Mutations in a nanobody designed against adenosylmethionine decarboxylase

Target, adenosylmethionine decarboxylase from Rhodobacterales: MHYTPGTHILLDLHDAHHLNEVETIRKVMLDAAHEVGAHVVDQKFHVFGGGAGVTGVVLLRESHISIHTWPESCFAAVDIFLCGGLSADPAIDLMRRVLRAGRVEVTKVTRGQNRDTPAG

Starting nanobody binder, numbered sequentially along the chain: QVKLQESGGGLVQPGGSLRLSCASSVPLSSFTAMGWYRQAPGKQRELVAGILFVSITKYADSVKGRFTISRDDAKNTVFLQMNSLTTEDTAVYYCNARRWEGTRLNDYWGQGTQVTVSS

Predicted complex (target, then binder):
């Protein structure tokens, strides 16, 4: 493929656990990037304090993965943006299992699509 | 400096059991994954059993139901319980642990322990 718009995977993790544990969140985000075959170039995580949650991003050579958690609601919002060919499925499964989410909702959005985009 | 030391290998008859131990010089919580690999003569090293985080386990198909991986964080030790051993399990068994150091995923290996299954 000469050019392929990226795919954005939005994960809503409900009834999830470990959402105020920054080291667990950091490790699972880094492992998720590794499992999809992406190359990590940087990372940043912020803890809000008082058990209020974590927000963070893992920067990839190809794109990025991010998370924001609400421990008080047992909820996490994850976005996984992958360029060309890479499947998010291994990352989705890992996030669900490590954070022990009771329910996962997945939304997929294709980015950069033109109305009459030819194969390229 | 991360060091991993295996023990518990030896000679055992078919149908027997062995328990391998891997002592870590650092807390197990510093790793994202730990596991056991094995290498038989003339073969490539293969994953036998792994444990992600605290309790997510994975096993090679050839050992499912016979081998159990576990960890004891207080002792900084990972175990492999091997039951119902066959001659096909003869190999050098290596402890492996993985840890993120910044943006790099580093692998650490022990020196290996020989397991020999023979009559």
């Amino acid at each position: 493929m000469h050019y392929t718009p990226g795919t954005h995977i939005l994960l809503d993790l409900h009834d999830a656990h470990h959402l105020n544990e920054v080291e667990t969140i950091r490790k699972v985000m880094l492992d998720a990037a590794h499992e999809v075959g992406a190359h990590v170039v940087d990372q940043k995580f912020h803890v809000f304090g008082g058990g209020a949650g974590v927000t963070g991003v893992v920067l990839l050579r190809e794109s990025h993965i991010s998370i924001h958690t609400w421990p008080e609601s047992c909820f996490a919002a994850v976005d996984i943006f992958l360029c060309g060919g890479l499947s998010a499925d291994p990352a989705i499964d890992l996030m669900r299992r490590v954070l022990r989410a009771g329910r996962v909702e997945v939304t997929k959005v294709t980015r950069g699509q033109n109305r009459d985009t030819p194969a390229g | 400096q991360v060091k991993l030391q295996e023990s518990g290998g030896g000679l055992v008859q078919p149908g027997g059991s062995l328990r391998l131990s891997c002592a870590s010089s650092v807390p197990l919580s510093s790793f994202t994954a730990m596991g056991w690999y094995r290498q038989a003569p003339g073969k490539q090293r293969e994953l036998v059993a792994g444990i992600l985080f605290v309790s997510i386990t994975k096993y090679a198909d050839s050992v499912k139901g016979r081998f159990t991986i576990s960890r004891d964080d207080a002792k900084n030790t990972v175990f492999l319980q091997m039951n119902s051993l066959t001659t096909e399990d003869t190999a050098v068994y290596y402890c492996n642990a993985r840890r993120w150091e910044g943006t790099r995923l580093n692998d650490y290996w022990g020196q290996g322990t020989q397991v020999t299954v023979s009559s």

All structures and outcomes below were predicted rather than measured, and real binding may differ.

Trial 1. With I56L in place, the binder was predicted to bind about as well as before. In CDR2, Leu56 rested against target Arg97 and Val98 as isoleucine had, suggesting that either aliphatic shape suited this helical patch. The starting sequence remained the working design.

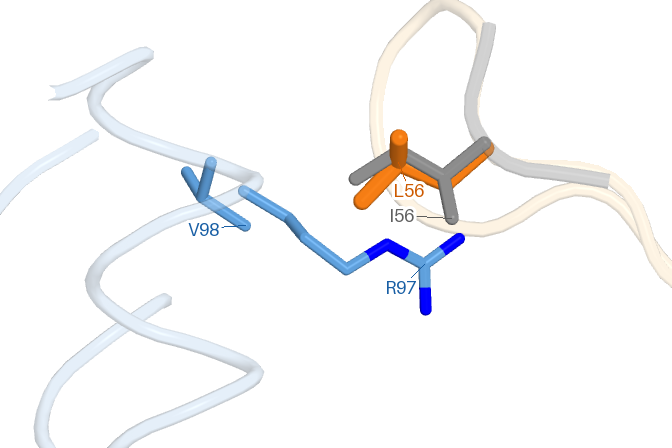
I56L beside target Arg97 and Val98, with the old side chain gray, the new one orange and target residues blue. These views use one predicted model apiece and draw its polar contacts as dashes; the text follows the consensus of the predictions, so the two can differ.

Trial 2. With S30Y, the binder was expected to bind less avidly. Its CDR1 Ser30 had only grazed target Lys27, and the variant could not be placed reliably. That marginal contact did not explain the decline, and serine was kept.

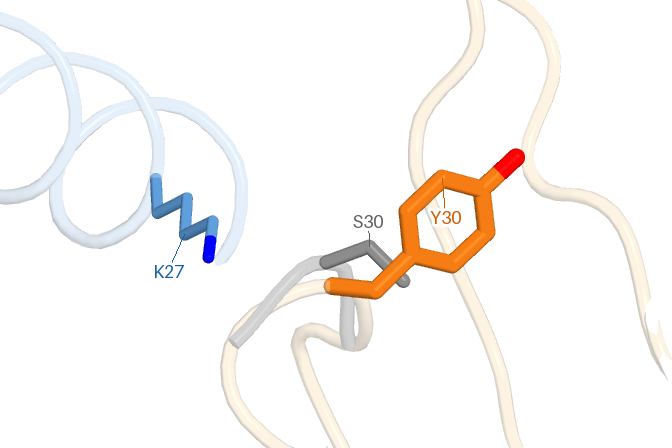
S30Y near target Lys27.

Trial 3. With F31Y/A33R/I56L, the modelled hold on the target tightened. In CDR1, Ala33 had made no stable contact, whereas Arg33 formed salt bridges with target Asp31 and Glu35, two acids a helical turn apart. Binder Tyr31 and Leu56 reproduced their predecessors' contacts, and binder Thr32 gained packing against target Lys27. Charge pairing was a plausible contributor, although A33R was not tested alone. This variant became the working design.

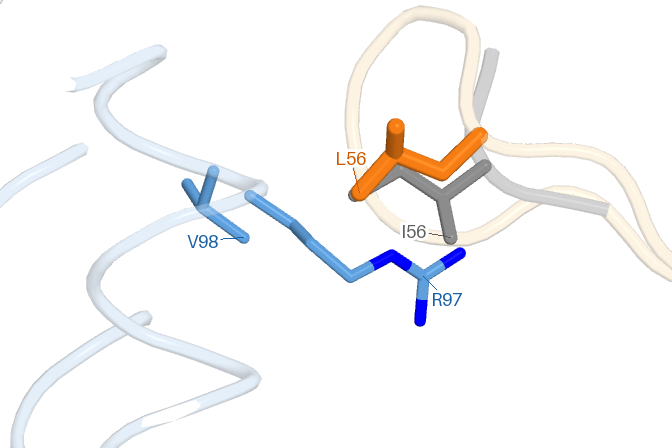
I56L with target Arg97 and Val98.

Trial 4. With T32K/F53D/T103Y in place, predicted binding was far worse. Binder Thr32 had hydrogen-bonded to target Asp31, binder Phe53 had covered target Lys27, Val28, Asp31 and Val98, and binder Thr103 had met target Val40 and Asp42. No dependable pose emerged. A carboxylate at position 53 may have been ill suited to the valines and nearby acid, but the effects were inseparable, and all three mutations were dropped.

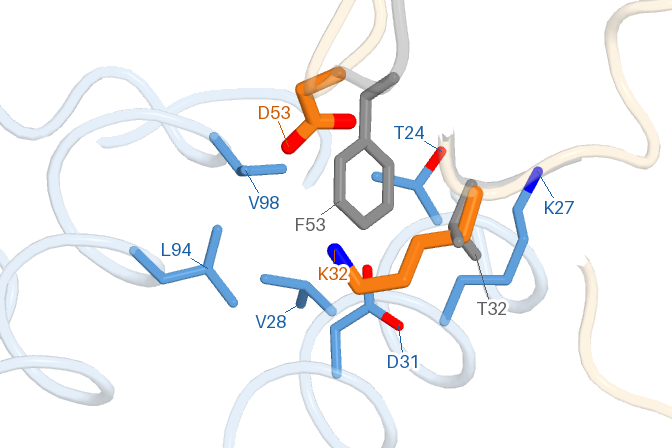
F53D and T32K overlaid on the earlier pose, with target Lys27, Val28, Asp31 and Val98.

Trial 5. With T32H, the binder was expected to bind far less avidly. Its small Thr32 had fitted against target Lys27 and Asp31 while hydrogen-bonding to the latter. The variant's placement was uncertain, perhaps because an imidazole ring was too bulky there. Threonine was retained.

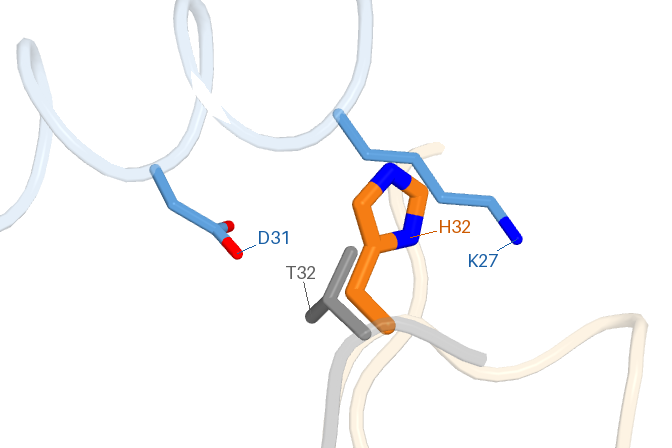
T32H beside target Lys27 and Asp31.

Trial 6. With Y31W/F53S/G102Y, the computed hold loosened. Binder Ser53 lost the phenyl ring's contacts, and binder Leu56 parted from target Val98. Binder Trp31 gained a backbone hydrogen bond to target Lys27. In CDR3, Tyr102 kept the backbone bond to target Gln43, packed against that residue and hydrogen-bonded to target Asp42, while Thr103 reached target Val41. These gains apparently failed to offset the lost CDR2 packing, and the variant was discarded.

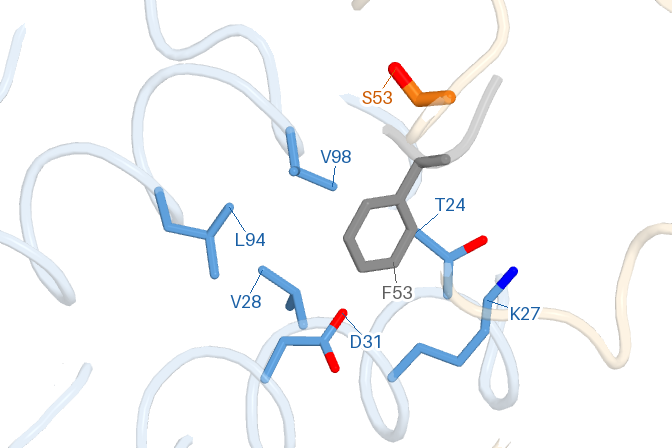
F53S among target Thr24, Lys27, Val28, Asp31, Leu94 and Val98.

Trial 7. With Y31F/F53Y/L105V in place, the binder was predicted to bind worse. Its Tyr53 kept most of the ring's packing and hydrogen-bonded to target Asp31, its Phe31 still grazed target Lys27, and its Val105 still met target His34. Binder Arg98 gained salt bridges to target Asp31 and Glu35, while binder Thr103 lost target Asp42. These contacts did not readily explain the decline, and the working design stood.

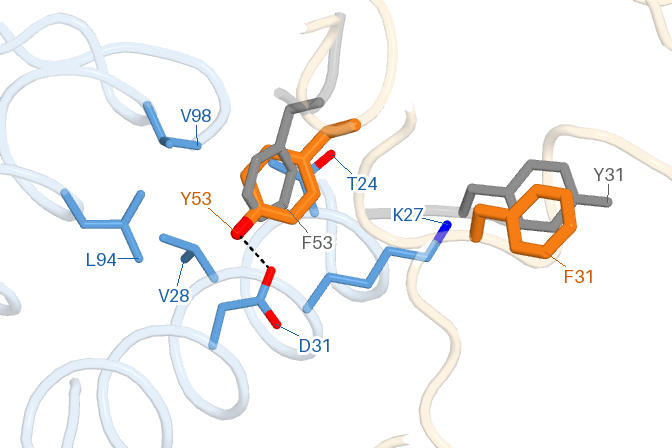
F53Y and Y31F with target Lys27, Val28, Asp31 and Val98.

Trial 8. With T32M, much less avid binding was expected. Binder Met32 touched target Lys27 but lost threonine's packing and hydrogen bond with target Asp31. Binder Trp100 also lost its bond to that aspartate and its contact with target His34, although binder Thr103 gained target Val41. The longer, nonpolar side chain seemed to disrupt the bonding around the acid, and it was rejected.

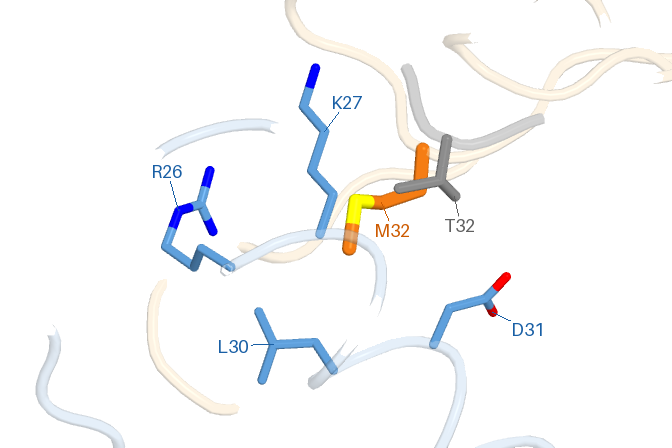
T32M with target Arg26, Lys27, Leu30 and Asp31.

Trial 9. With S29H/T32N/L56G, the modelled hold loosened greatly, and no reliable arrangement was found. Binder Ser29 had made a backbone hydrogen bond to target Lys27, and binder Thr32 had bonded to target Asp31. Glycine also removed the side chain that had lain against target Arg97 and Val98. The cause was unresolved, and none of the mutations was kept.

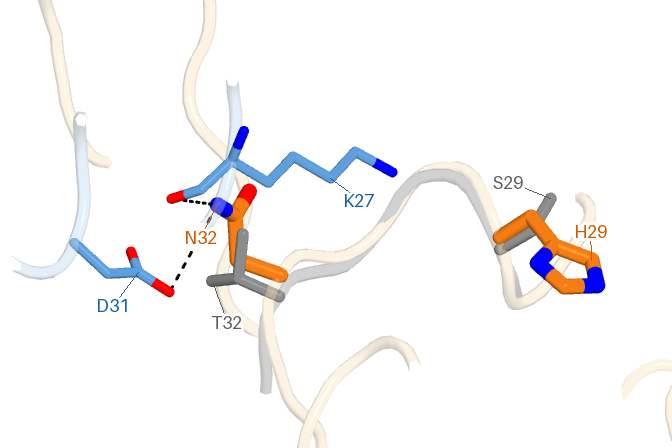
T32N and S29H near target Lys27 and Asp31.

Trial 10. With S29T/L56W/T103Y in place, predicted binding was much poorer. Large rings replaced the binder side chains that had met target Arg97 and Val98 on one side and target Val40 and Asp42 on the other. Crowding was possible, as was disturbance of CDR1, but without a credible pose neither could be confirmed. The variant was dropped.

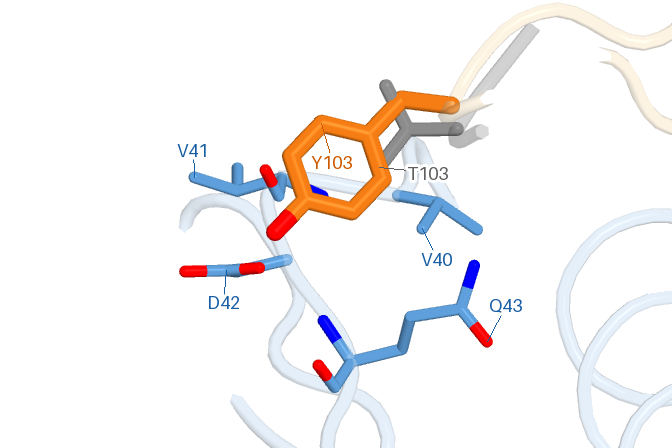
T103Y overlaid on the earlier pose, with target Val40, Val41, Asp42 and Gln43.

Trial 11. With F53T/L56Q/G102L, the binder was expected to bind far less avidly, and its position was ill defined. Two hydrophobic CDR2 residues that had shared target Val98 became polar, and the CDR3 glycine bonded to target Gln43 acquired a side chain. Lost nonpolar packing or reduced loop flexibility could have contributed. The working design was unchanged.

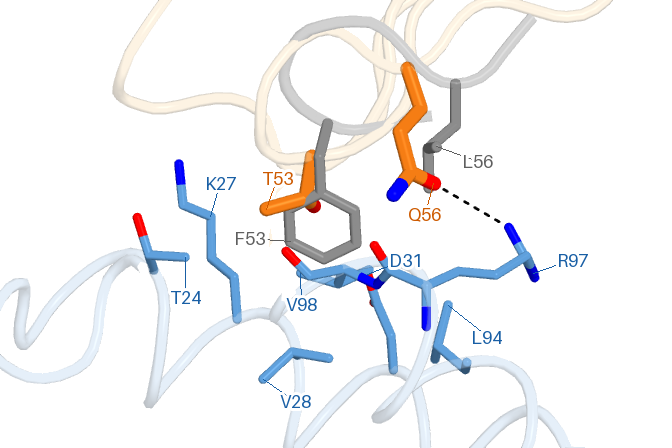
F53T and L56Q with target Lys27, Val28, Arg97 and Val98.

Trial 12. With S29F, the computed hold weakened sharply. Binder Phe29 preserved the backbone hydrogen bond to target Lys27, and only the packing of binder Thr32 against that lysine disappeared. This hardly explained so large an effect, although the ring may have strained CDR1. Serine stayed.

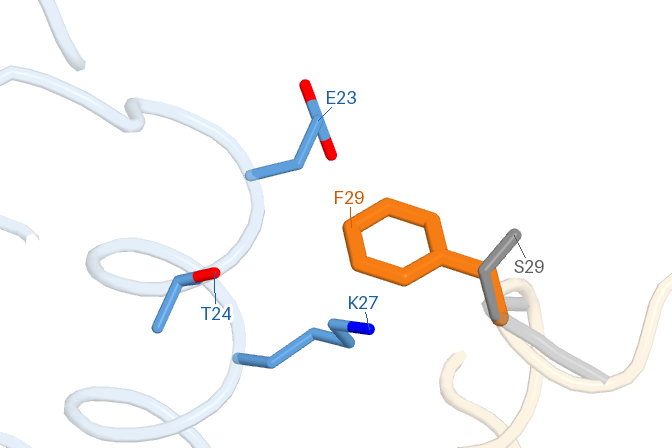
S29F beside target Glu23, Thr24 and Lys27.

Trial 13. With W100Y in place, the binder was predicted to bind far worse. In CDR3, Trp100 had spanned target Leu30, His34 and Val40 and hydrogen-bonded to target Asp31. The variant had no trustworthy pose, suggesting that tyrosine could not match the indole's breadth and bonding geometry. Tryptophan was kept.

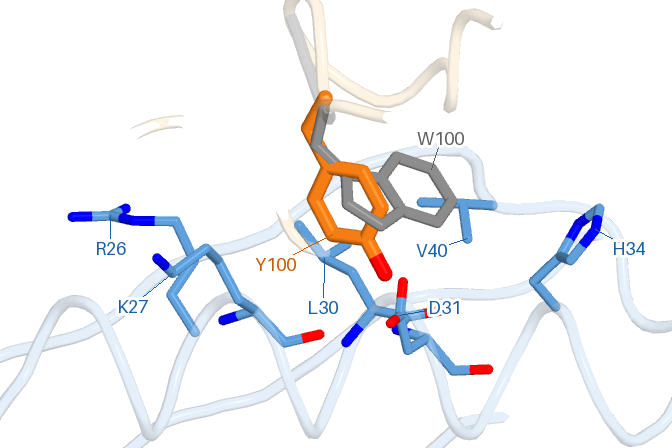
W100Y overlaid on the earlier pose, with target Leu30, Asp31, His34 and Val40.

Trial 14. With S29I/Y31R/L56I, much less avid binding was expected, and the binder could not be positioned with confidence. Isoleucine and leucine had been interchangeable at binder position 56 in trial 1, so the two CDR1 mutations were likelier causes. Both lay by target Lys27, which could have repelled an arginine. The set was discarded.

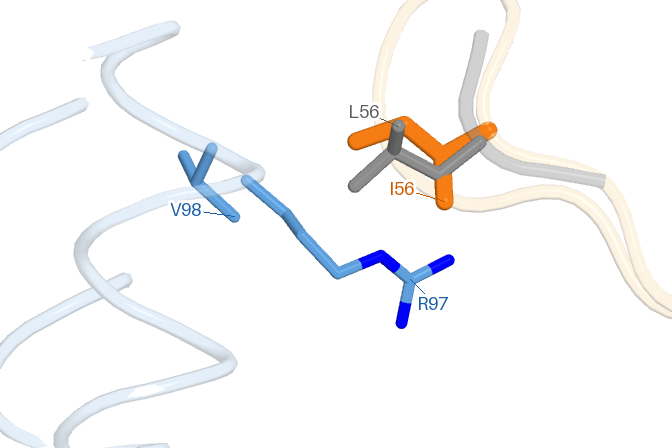
L56I overlaid on the earlier pose, with target Arg97 and Val98.

Trial 15. With Y31K/L56Q/T103R, the modelled hold became far looser. Judged from the earlier contacts, the mutations put positive charge near target Lys27, an amide by target Val98 and a long cation by target Val40 and Asp42. Any pairing with that aspartate apparently did not compensate, but the pose was too uncertain to tell. None was carried forward.

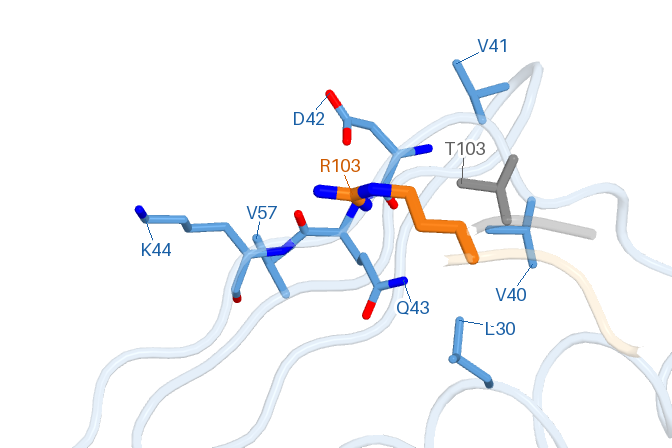
T103R overlaid on the earlier pose, with target Val40, Val41, Asp42, Gln43 and Lys44.

Trial 16. With L105F in place, predicted binding fell steeply. Leu105 in CDR3 had leaned on target His34, whereas the variant found no convincing placement. A larger, rigid ring may not have fitted where binder Trp100 met the same histidine. Leucine was retained.

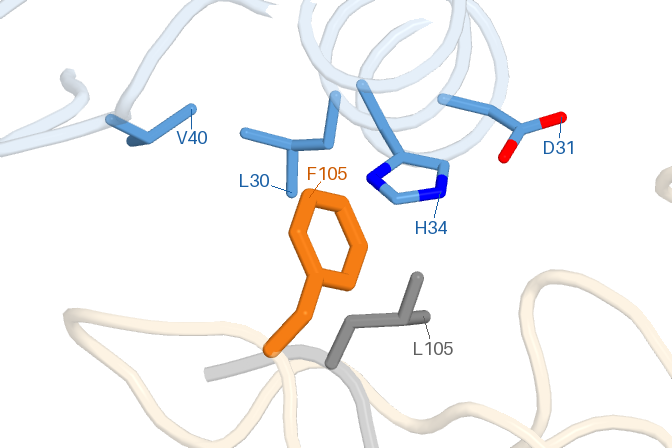
L105F with target Leu30, Asp31, His34 and Val40.

Trial 17. With Y31H/T32N/R33K, the binder was expected to bind about as avidly as before. Its His31 still grazed target Lys27, and its small, polar Asn32 preserved threonine's contacts, including the hydrogen bond to target Asp31. Binder Lys33 lost both salt bridges, but binder Phe53, Val54 and Thr103 gained contacts with target Thr24, Val98 and Val41, respectively, possibly in compensation. The working design was not replaced.

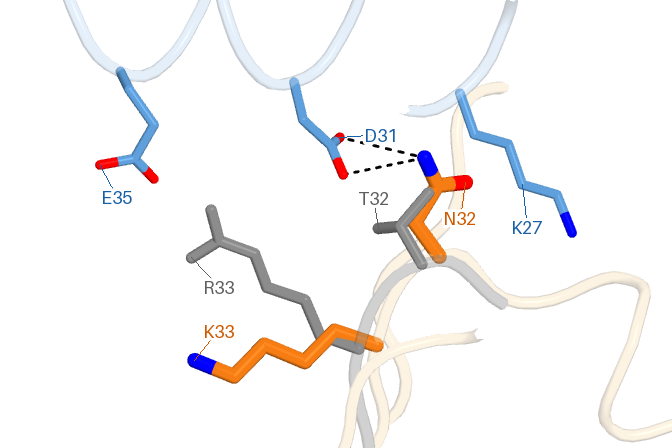
T32N and R33K with target Lys27, Asp31 and Glu35.

Trial 18. With R33H, the computed hold loosened greatly. Binder His33, shorter and largely neutral, lost the salt bridges to target Asp31 and Glu35, and binder Thr32 lost its packing against target Lys27. Because trial 17 had tolerated losing these bridges, the lack of compensating contacts or of positive charge may have mattered here. Arginine stayed.

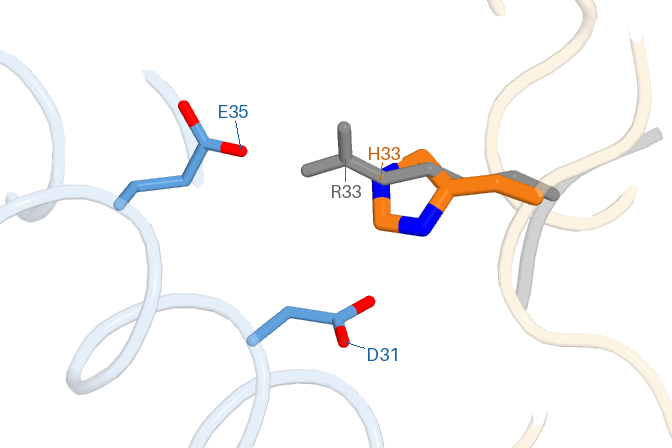
R33H beside target Asp31 and Glu35.

Trial 19. With S55G in place, the binder was predicted to bind better. Neither residue at this CDR2 position made lasting contact, so glycine probably acted by letting the loop resettle. Binder Phe53 exchanged target Val28 and Val98 for target Thr24, and binder Val54 took up target Val98. Binder Tyr31 gained a backbone hydrogen bond to target Lys27 as binder Thr32 lost its packing there. The mutation was adopted.

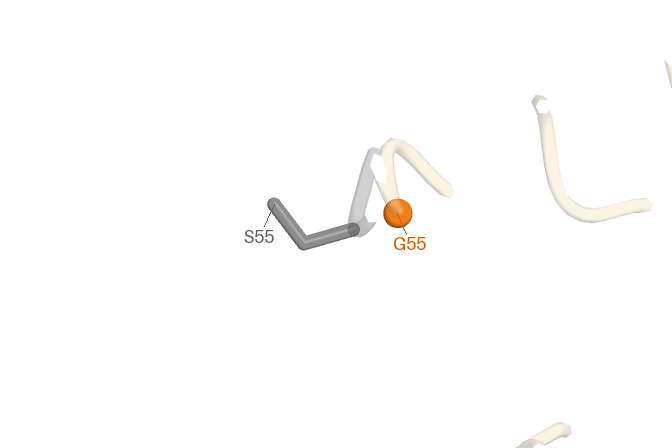
S55G, with no target residue near enough to be drawn.

The best design overall carried F31Y/A33R/S55G/I56L and was predicted to bind far better than the starting nanobody, with moderate confidence in its interface: QVKLQESGGGLVQPGGSLRLSCASSVPLSSYTRMGWYRQAPGKQRELVAGILFVGLTKYADSVKGRFTISRDDAKNTVFLQMNSLTTEDTAVYYCNARRWEGTRLNDYWGQGTQVTVSS

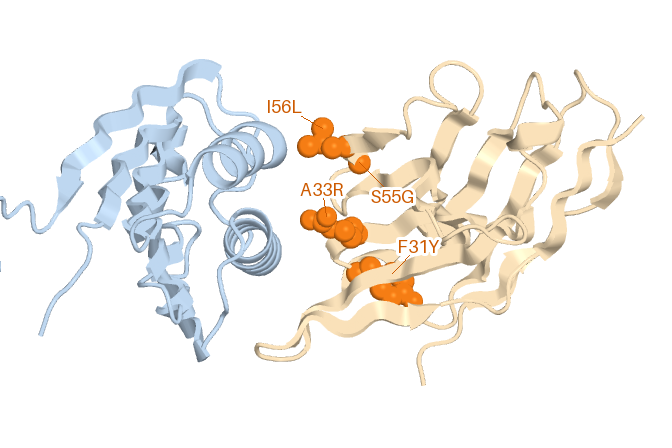
The whole final complex, with the target pale blue, the binder pale orange and side chains differing from the start as orange spheres.

The predictions favored a binder organized around target Asp31 and its helix. On the binder, this meant a small hydrogen-bonding residue at position 32 (threonine, or asparagine in one combination), arginine at 33 to reach target Asp31 and Glu35, tryptophan at 100 across target Leu30, His34 and Val40, and leucine at 105 against target His34. In CDR2 they favored Phe53 against target Thr24 and Lys27, aliphatic residues at 54 and 56 by target Val98, and glycine between them. Binder Ser29, Tyr31 and Gly102 supplied backbone hydrogen bonds, while binder Thr103 met target Val40 and Val41. The predictions argued most directly against histidine or methionine at binder position 32, histidine at 33, tyrosine at 100 and phenylalanine at 29 or 105. Polar replacements at 53 and large residues at 102 or 103 also fared poorly, but were tested only alongside other mutations.